# Minibinder design against a Chryseobacterium TfoX/Sxy protein

The target was a TfoX/Sxy family protein from Chryseobacterium, possibly a single domain of it. Its site spanned several strands and their neighboring loops, mixing hydrophobic side chains with polar and basic ones.

Target sequence: MYNETLVNRIRETLIGEKNVVEKKMFQGLSFMVDDKLCIGVRDNEILCRIDPEKAELELEKNYCRPMMHGGKMMKGYIFISEEGYRHNSDFHYYVNLCLEYNKVVQKTKKK

Starting binder, 76 residues: MVDEFKEALEEELRRVEELERRGEDPEAVARRKRKVKALLELYDLLEDEEGLMVLAFFPPADVEEIEREVRRLRSQ

Here is the predicted structure of the unmutated complex.
Amino acid sequence: MYNETLVNRIRETLIGEKNVVEKKMFQGLSFMVDDKLCIGVRDNEILCRIDPEKAELELEKNYCRPMMHGGKMMKGYIFISEEGYRHNSDFHYYVNLCLEYNKVVQKTKKK
Amino acid sequence: MVDEFKEALEEELRRVEELERRGEDPEAVARRKRKVKALLELYDLLEDEEGLMVLAFFPPADVEEIEREVRRLRSQ
């Protein structure tokens, strides 16, 4: 399940964005911005889709972990634990990283 | 990104099939195989950005939950 207070906090932060849709899948919730995955919530963690090079730098922090599948790191996707967003300035830092990347990332296409 | 997810699942399927051939812990290996195959099927049924949502949120889901979602999408 996901923390509803955290979701509300993100929702309030995204009020100024024009094309935001919330979608649930399994036990998570994602914010789709301009039809692209931008920010997600699972339990008390924030999933951030950010510039892959910036993600590598953030992963040096102990409260950031990569999204992994089959032993492979999904570049540009990190989970931020509560420690990493507890302070409001850190929270907005990560939200802004997600929004910055969302403006430039191409919509995902399956081959 | 989405293609990398599918490739990771296909690699996992190959690893699981190797473990299956070795015969070690066959019930656990069979369950892993079911889960990977169900995720691949779900990925193929979903639209591109929805496939990324599967990537992000499937790890807590058990294989039965994933298989139910596959059946639901197929019956639409």

All structures and effects on binding here were inferred by computation, and none was measured. The starting binder could not be placed reliably on the target. Each trial changed the running best and was compared with it, and changes were carried forward only where stated.

## 1. L52A, F57Q, P59F

L52A and F57Q in helix 3, with P59F in the following loop, were predicted to be harmless but no help. The binding mode remained uncertain, so no contacts could explain the result.

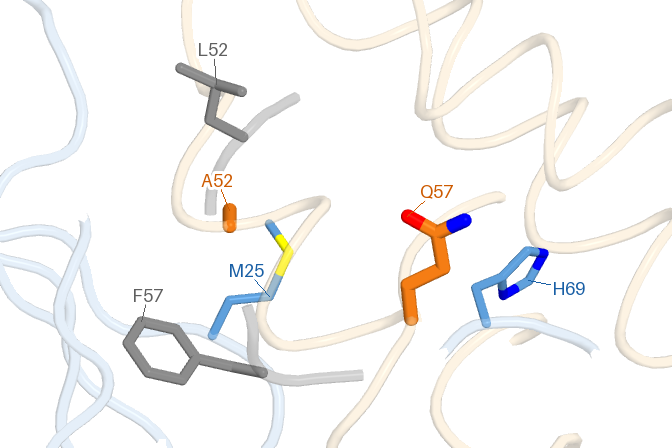
F57Q and L52A near target M25 and H69, with the old binder laid onto the new pose, old side chains gray, new ones orange and target residues blue. Dashes in these pictures mark polar contacts in a single prediction; the discussion ignores those that don't recur across predictions.

## 2. L52Y, F57Y

With L52Y and F57Y in helix 3, predicted affinity rose. A defined pose emerged, with Y52 against target L37, Y77 and T108. Y57 lay along target G28, L29 and R42 and hydrogen-bonded to S30 and the L29 backbone. Tyrosine's ring and hydroxyl plausibly suited this partly polar surface. The pair became part of the running best.

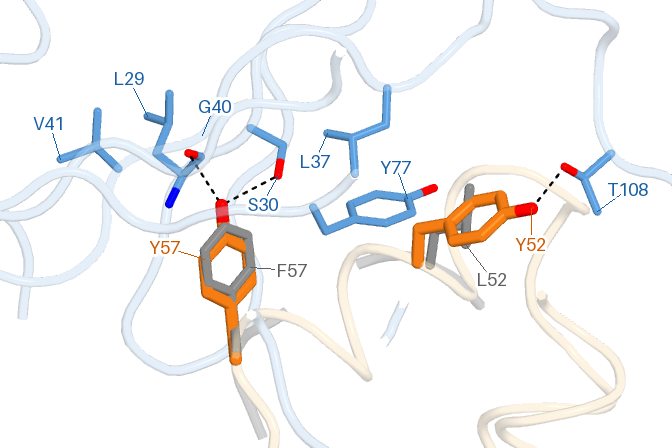
F57Y and L52Y with target L29, S30, L37, Y77 and T108.

## 3. Y52I, M53I

Y52I and M53I in helix 3 were predicted to diminish binding. Y52 had touched target L37, Y77 and T108, and M53 had reached target K23, M25 and S30. The pose became uncertain, perhaps because β-branched isoleucine lacks the reach of either residue.

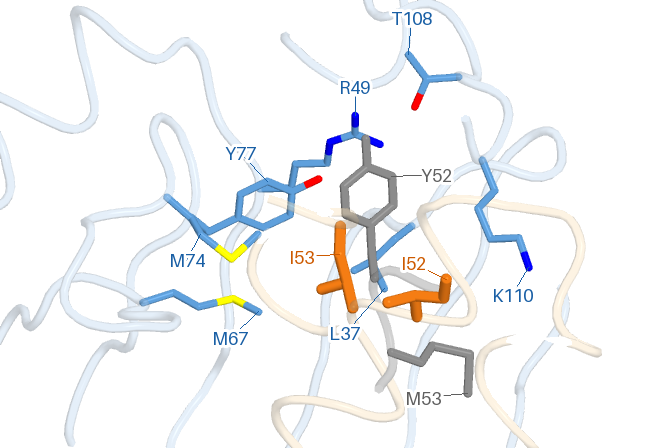
M53I and Y52I with target L37, M67, Y77 and T108.

## 4. E49K, A56S

E49K in the loop before helix 3 and A56S within that helix were predicted to be harmful. E49 had formed a salt bridge with target R49 and hydrogen bonds to T108 and the L37 backbone, while A56 grazed target R42, L47, M67 and F79. No reliable pose remained. Lysine may have been repelled by the basic surroundings, or serine may have suited its mostly hydrophobic neighbors poorly.

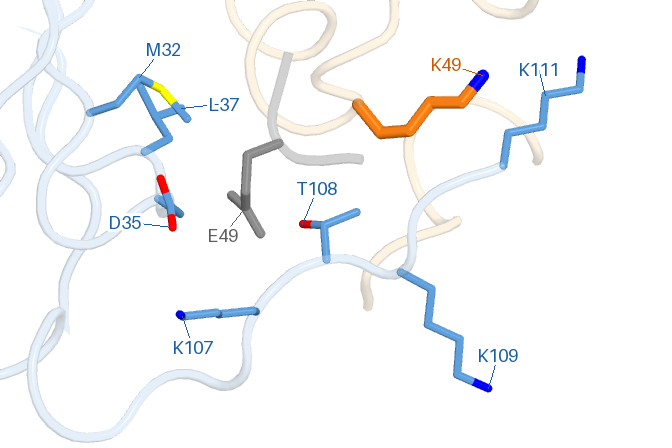
E49K with target M32, D35, L37 and T108.

## 5. E4R, F5D

Predicted affinity after E4R and F5D in helix 1 fell. E4 had brushed target M74 and F5 had rested against target H69, but the variant could not be placed reliably. Trading an aromatic ring for a small acid probably cost hydrophobic contact, though the charge reversal could also have mattered.

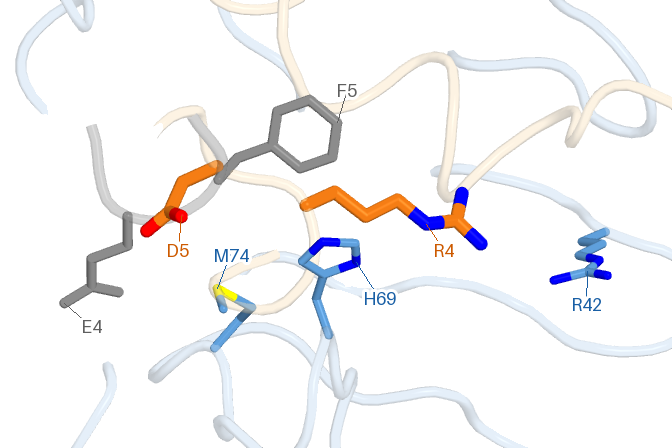
F5D and E4R, laid onto the earlier pose, with target R42, H69 and M74.

## 6. E12S, E69F

E12S in helix 1 and E69F in helix 4 were predicted to boost binding greatly. E12 had lacked a lasting partner, whereas the smaller S12 hydrogen-bonded to target H69. Binder E69 had only skimmed target M25, but F69 settled against M25 and F26, a natural hydrophobic match. F5 also moved from target H69 to M74 and Y77, and Y52 gained a hydrogen bond to target S30. Both changes entered the running best, their separate shares unknown.

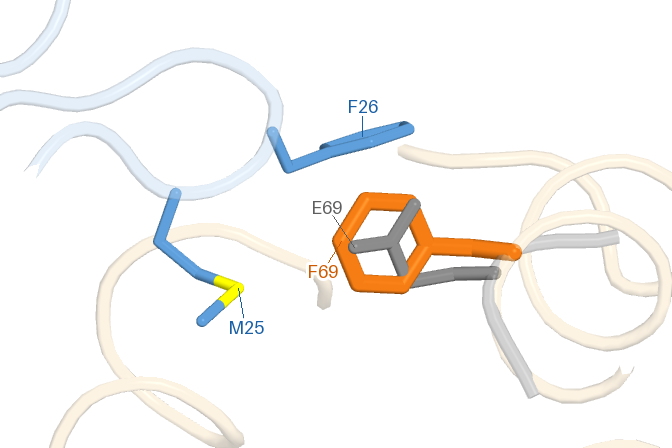
E69F with target M25 and F26, the old binder laid onto the new pose.

## 7. E11R, A56G

With E11R in helix 1 and A56G in helix 3, predicted affinity fell sharply. E11 had lain against target K72, and the A56 backbone had hydrogen-bonded to target R42. The pose lost definition. Arginine may have repelled the lysine, and glycine, which keeps the backbone atoms, may have loosened the helix.

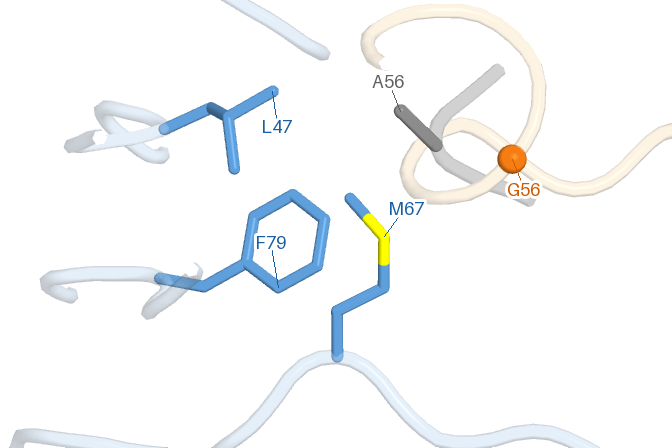
A56G, laid onto the earlier pose, with target L47, M67 and F79.

## 8. Y52P, Y57F, F69E

Y52P and Y57F in helix 3, with F69E in helix 4, were predicted to be harmful. P52 kept only target Y77, giving up L37, L47 and the S30 hydrogen bond. F57 stayed in place but lost the hydrogen bonds to target L29 and S30, consistent with a role for the tyrosine hydroxyl. E69 lost target M25 and merely brushed F26. Any of these losses could have contributed.

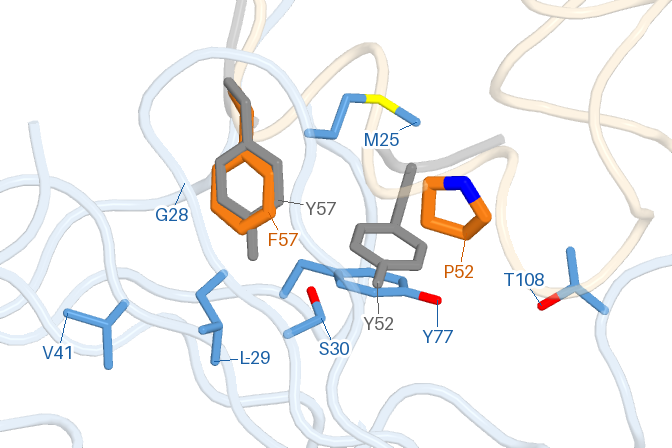
Y57F and Y52P with target G28, L29, S30 and Y77.

## 9. D3R, F69N

D3R in the N-terminal loop and F69N in helix 4 were predicted to diminish binding greatly. R3 lost the aspartate's faint contact with target K110. N69 still touched target F26 but not M25, suggesting that a small amide covered this hydrophobic patch poorly. The Y52 hydrogen bond to target S30 also disappeared. The contacts did not explain why the drop exceeded that of trial 8.

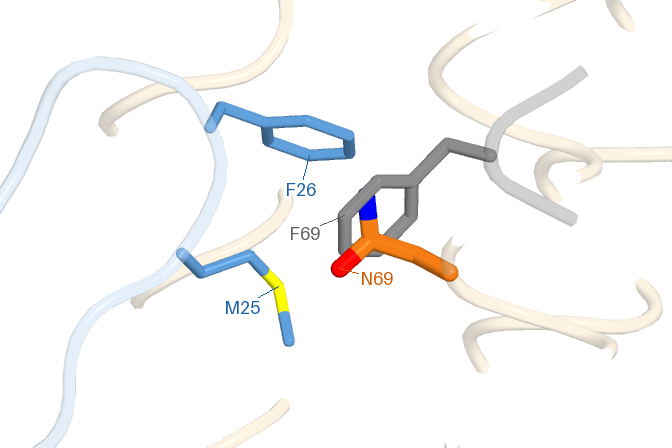
F69N with target M25 and F26.

## 10. V2L, F5Y

After V2L in the N-terminal loop and F5Y in helix 1, predicted affinity fell steeply. V2 had had no regular partner, while F5 had sat against target M74 and Y77. The added hydroxyl may have fitted poorly there, but with no dependable pose the cause stayed open.

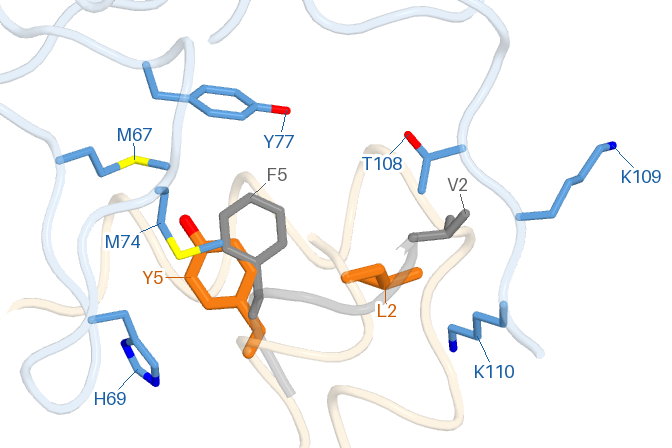
F5Y and V2L with target M67, H69, M74 and Y77.

## 11. R31E, E49N, P60L

R31E in helix 2 and the loop changes E49N and P60L were predicted to be helpful. Binder positions 31 and 60 made no lasting target contact before or after. N49 gave up the salt bridge to target R49 and the bonds to T108, instead touching target M32 and hydrogen-bonding to the D35 backbone. Y52 also gained target M32, and F5 gained target M67. The shorter, neutral amide may have allowed a closer fit, though it was not tested alone. All three changes joined the running best.

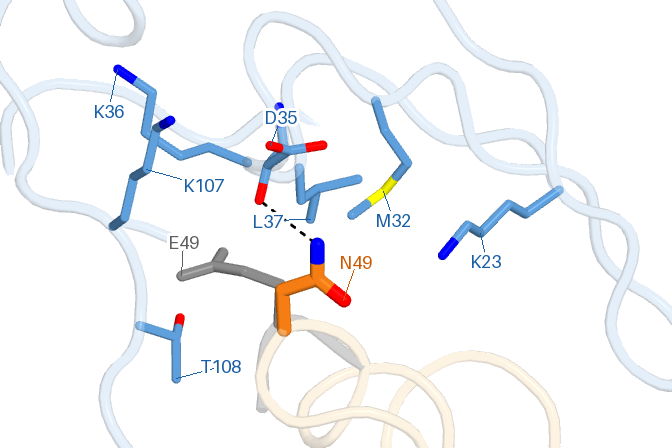
E49N with target M32, D35, K36 and T108.

## 12. M53V, F69L

M53V in helix 3 and F69L in helix 4 were predicted to be very harmful. V53 kept target M25 but lost K23, and L69 no longer held target M25 or F26. Binder F58 lost M25 too. Both replacements were hydrophobic, so reach and shape apparently mattered as well.

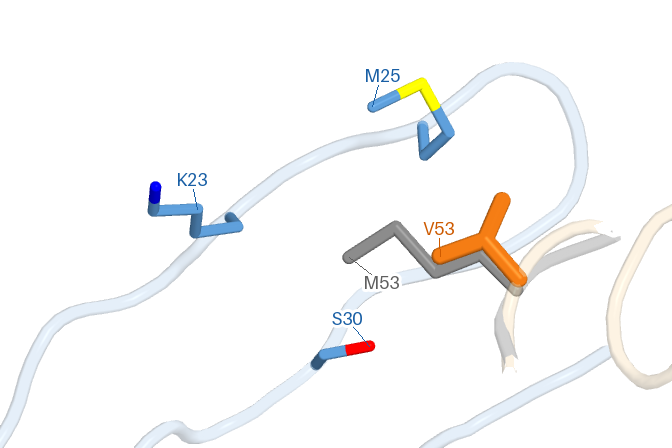
M53V with target K23, M25 and S30.

## 13. Y57Q, A61G

With Y57Q in helix 3 and A61G in the following loop, predicted affinity fell far. Y57 had contacted target M25, G28 and R42 and hydrogen-bonded to L29 and S30, while A61 touched target F26. The binding mode became unclear. Glutamine can hydrogen-bond but probably could not replace the ring, and glycine removed a methyl group beside F26.

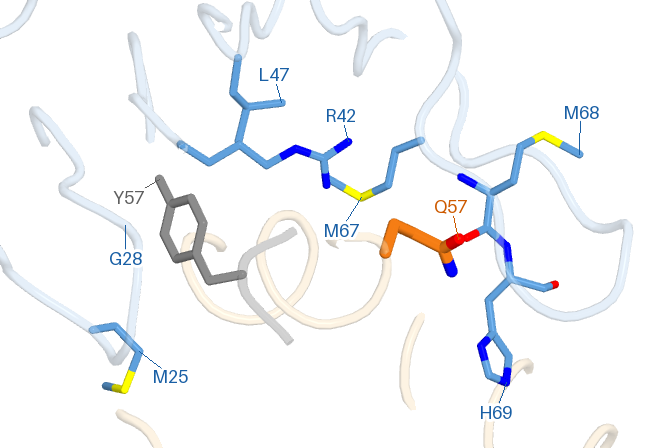
Y57Q, laid onto the earlier pose, with target M25, G28 and R42.

## 14. E4V, A8Y, N49V

E4V and A8Y in helix 1, with the loop change N49V, were predicted to diminish binding severely. The old residues had touched target M74, H69 and M32, respectively, and the variant had no trustworthy placement. Tyrosine may have crowded H69, and valine lacks an amide for hydrogen bonding near target D35.

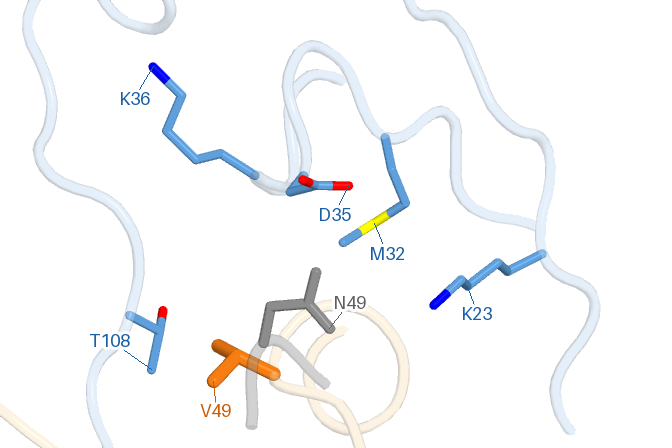
N49V, laid onto the earlier pose, with target M32, D35 and K36.

## 15. E7P, Y52L

Predicted affinity with E7P in helix 1 and Y52L in helix 3 fell sharply. P7 lost the salt bridge to target K72 and may have distorted its helix, since E4 and F5 also shed contacts. L52 touched target L37 and Y77 but lost M32, L47 and the S30 hydrogen bond, which its side chain cannot form.

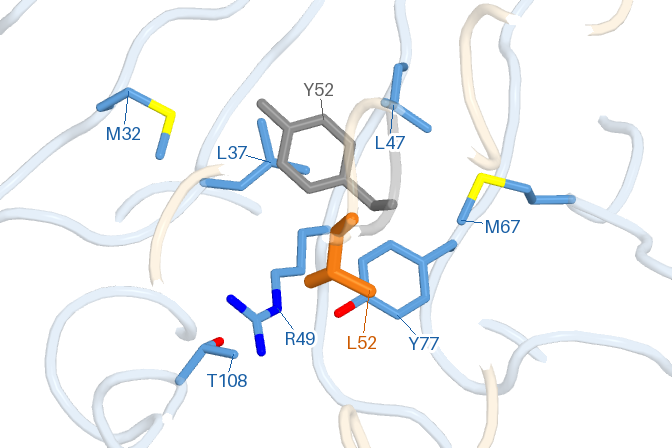
Y52L with target M32, L37, L47 and Y77.

## 16. E4V, N49V

E4V in helix 1 and N49V in the loop were predicted to be very harmful. The pose, in which E4 had met target M74 and N49 had met target M32 and D35, again became uncertain. A8Y was therefore not needed for a large loss like that of trial 14, though which valine mattered remained unresolved.

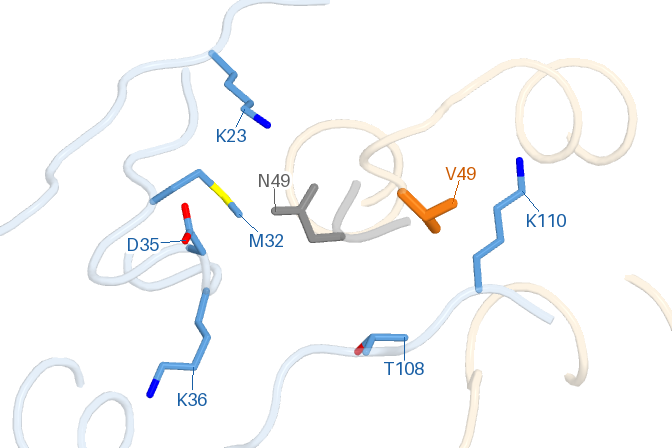
N49V with target M32, D35, K36 and T108.

## 17. E4P, F5Y, A8W

E4P, F5Y and A8W in helix 1 were predicted to diminish binding markedly. P4 still touched target M74. Y5 hydrogen-bonded to target Y77 but lost M67, and W8 spread from target H69 to K72, M73 and M74, while S12 lost its packing against H69. The new contacts did not explain the decline. Proline or the bulkier rings may have strained the helix or its fit.

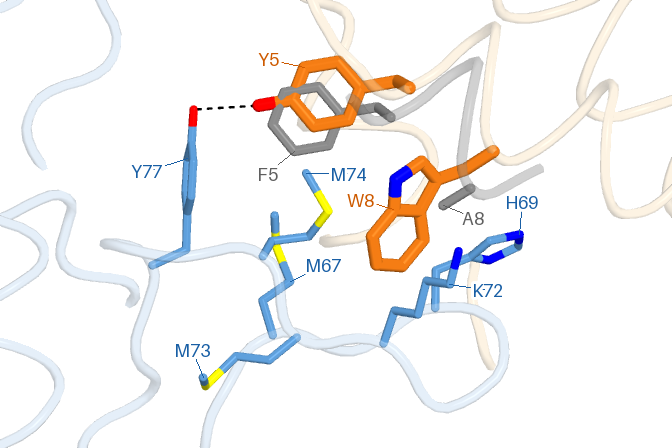
A8W and F5Y with target H69, K72, M73, M74 and Y77.

## 18. Y52I, Y57L

With Y52I and Y57L in helix 3, predicted affinity fell steeply. Both tyrosines had hydrogen-bonded to target S30, and neither replacement kept a persistent contact. The binder shifted, and S12 lost its hydrogen bond to target H69, suggesting that the tyrosines had jointly anchored the pose.

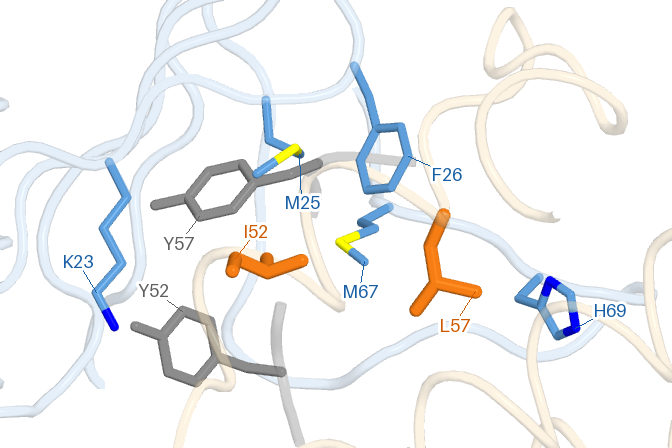
Y57L and Y52I with target M25, F26, M67 and H69, the old binder laid onto the new pose.

## 19. L42I, M53I, L55F

L42I in helix 2, with M53I and L55F in helix 3, was predicted to be harmful. Binder position 42 stayed without a lasting partner, and I53 kept target M25 but lost K23. F55 touched target M67, H69 and M74, as leucine had. Its bulk may have displaced F5 and A8, which lost target M67 and H69, respectively.

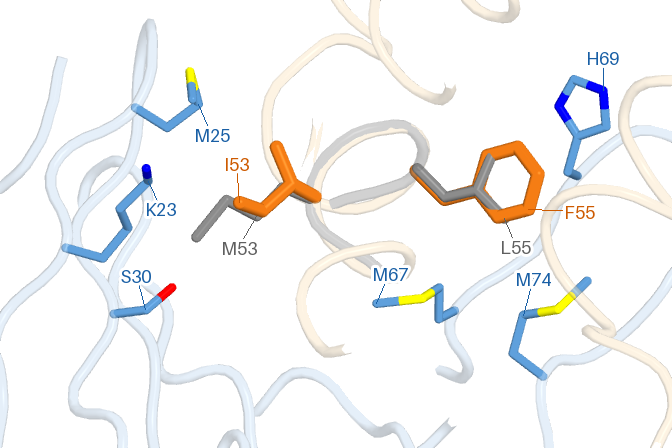
L55F and M53I with target K23, M25, M67, H69 and M74.

## What the predictions favored

The overall best came from trial 11 and carried E12S, R31E, E49N, L52Y, F57Y, P60L and E69F. Its modelled interface was confident, and its predicted affinity was far above that of the start.

Final sequence: MVDEFKEALEESLRRVEELERRGEDPEAVAERKRKVKALLELYDLLEDNEGYMVLAYFPLADVEEIERFVRRLRSQ

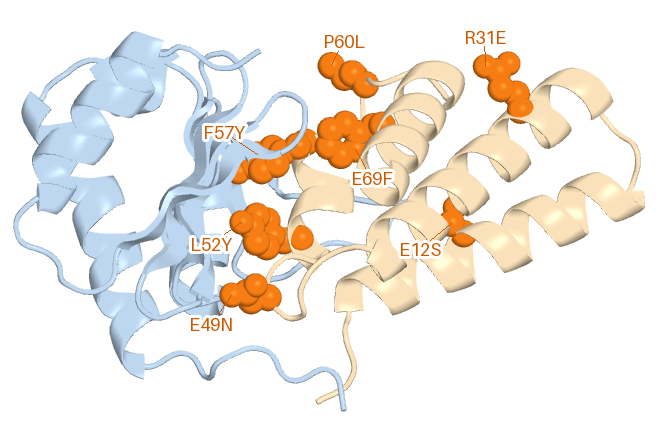
The final complex, with the target pale blue, the binder pale orange and side chains that differ from the start as orange spheres.

Every trial combined changes, so preferences at single positions are inferences. The predictions favored tyrosines at binder positions 52 and 57, with rings against the target's strands and hydrogen bonds to its S30. Target M25 and F26 suited aromatic cover from binder F58 and F69, beside a long, flexible M53 that also reached target K23.

The target's M67, H69 and M74 patch suited binder F5 and L55, with small residues at 8 and 12 and alanine at nearby 56. Around the edge, the models favored binder N49 beside the target's D35 backbone, and acidic E7 and E50 opposite target K72 and K23.

The predictions argued against aliphatic replacements for either tyrosine or F69, β-branched residues at 53, valines at 4 and 49 together, and proline or glycine in the contact helices. They also disfavored new positive charges near this lysine-rich site and extra bulk at binder positions 5, 8 and 55.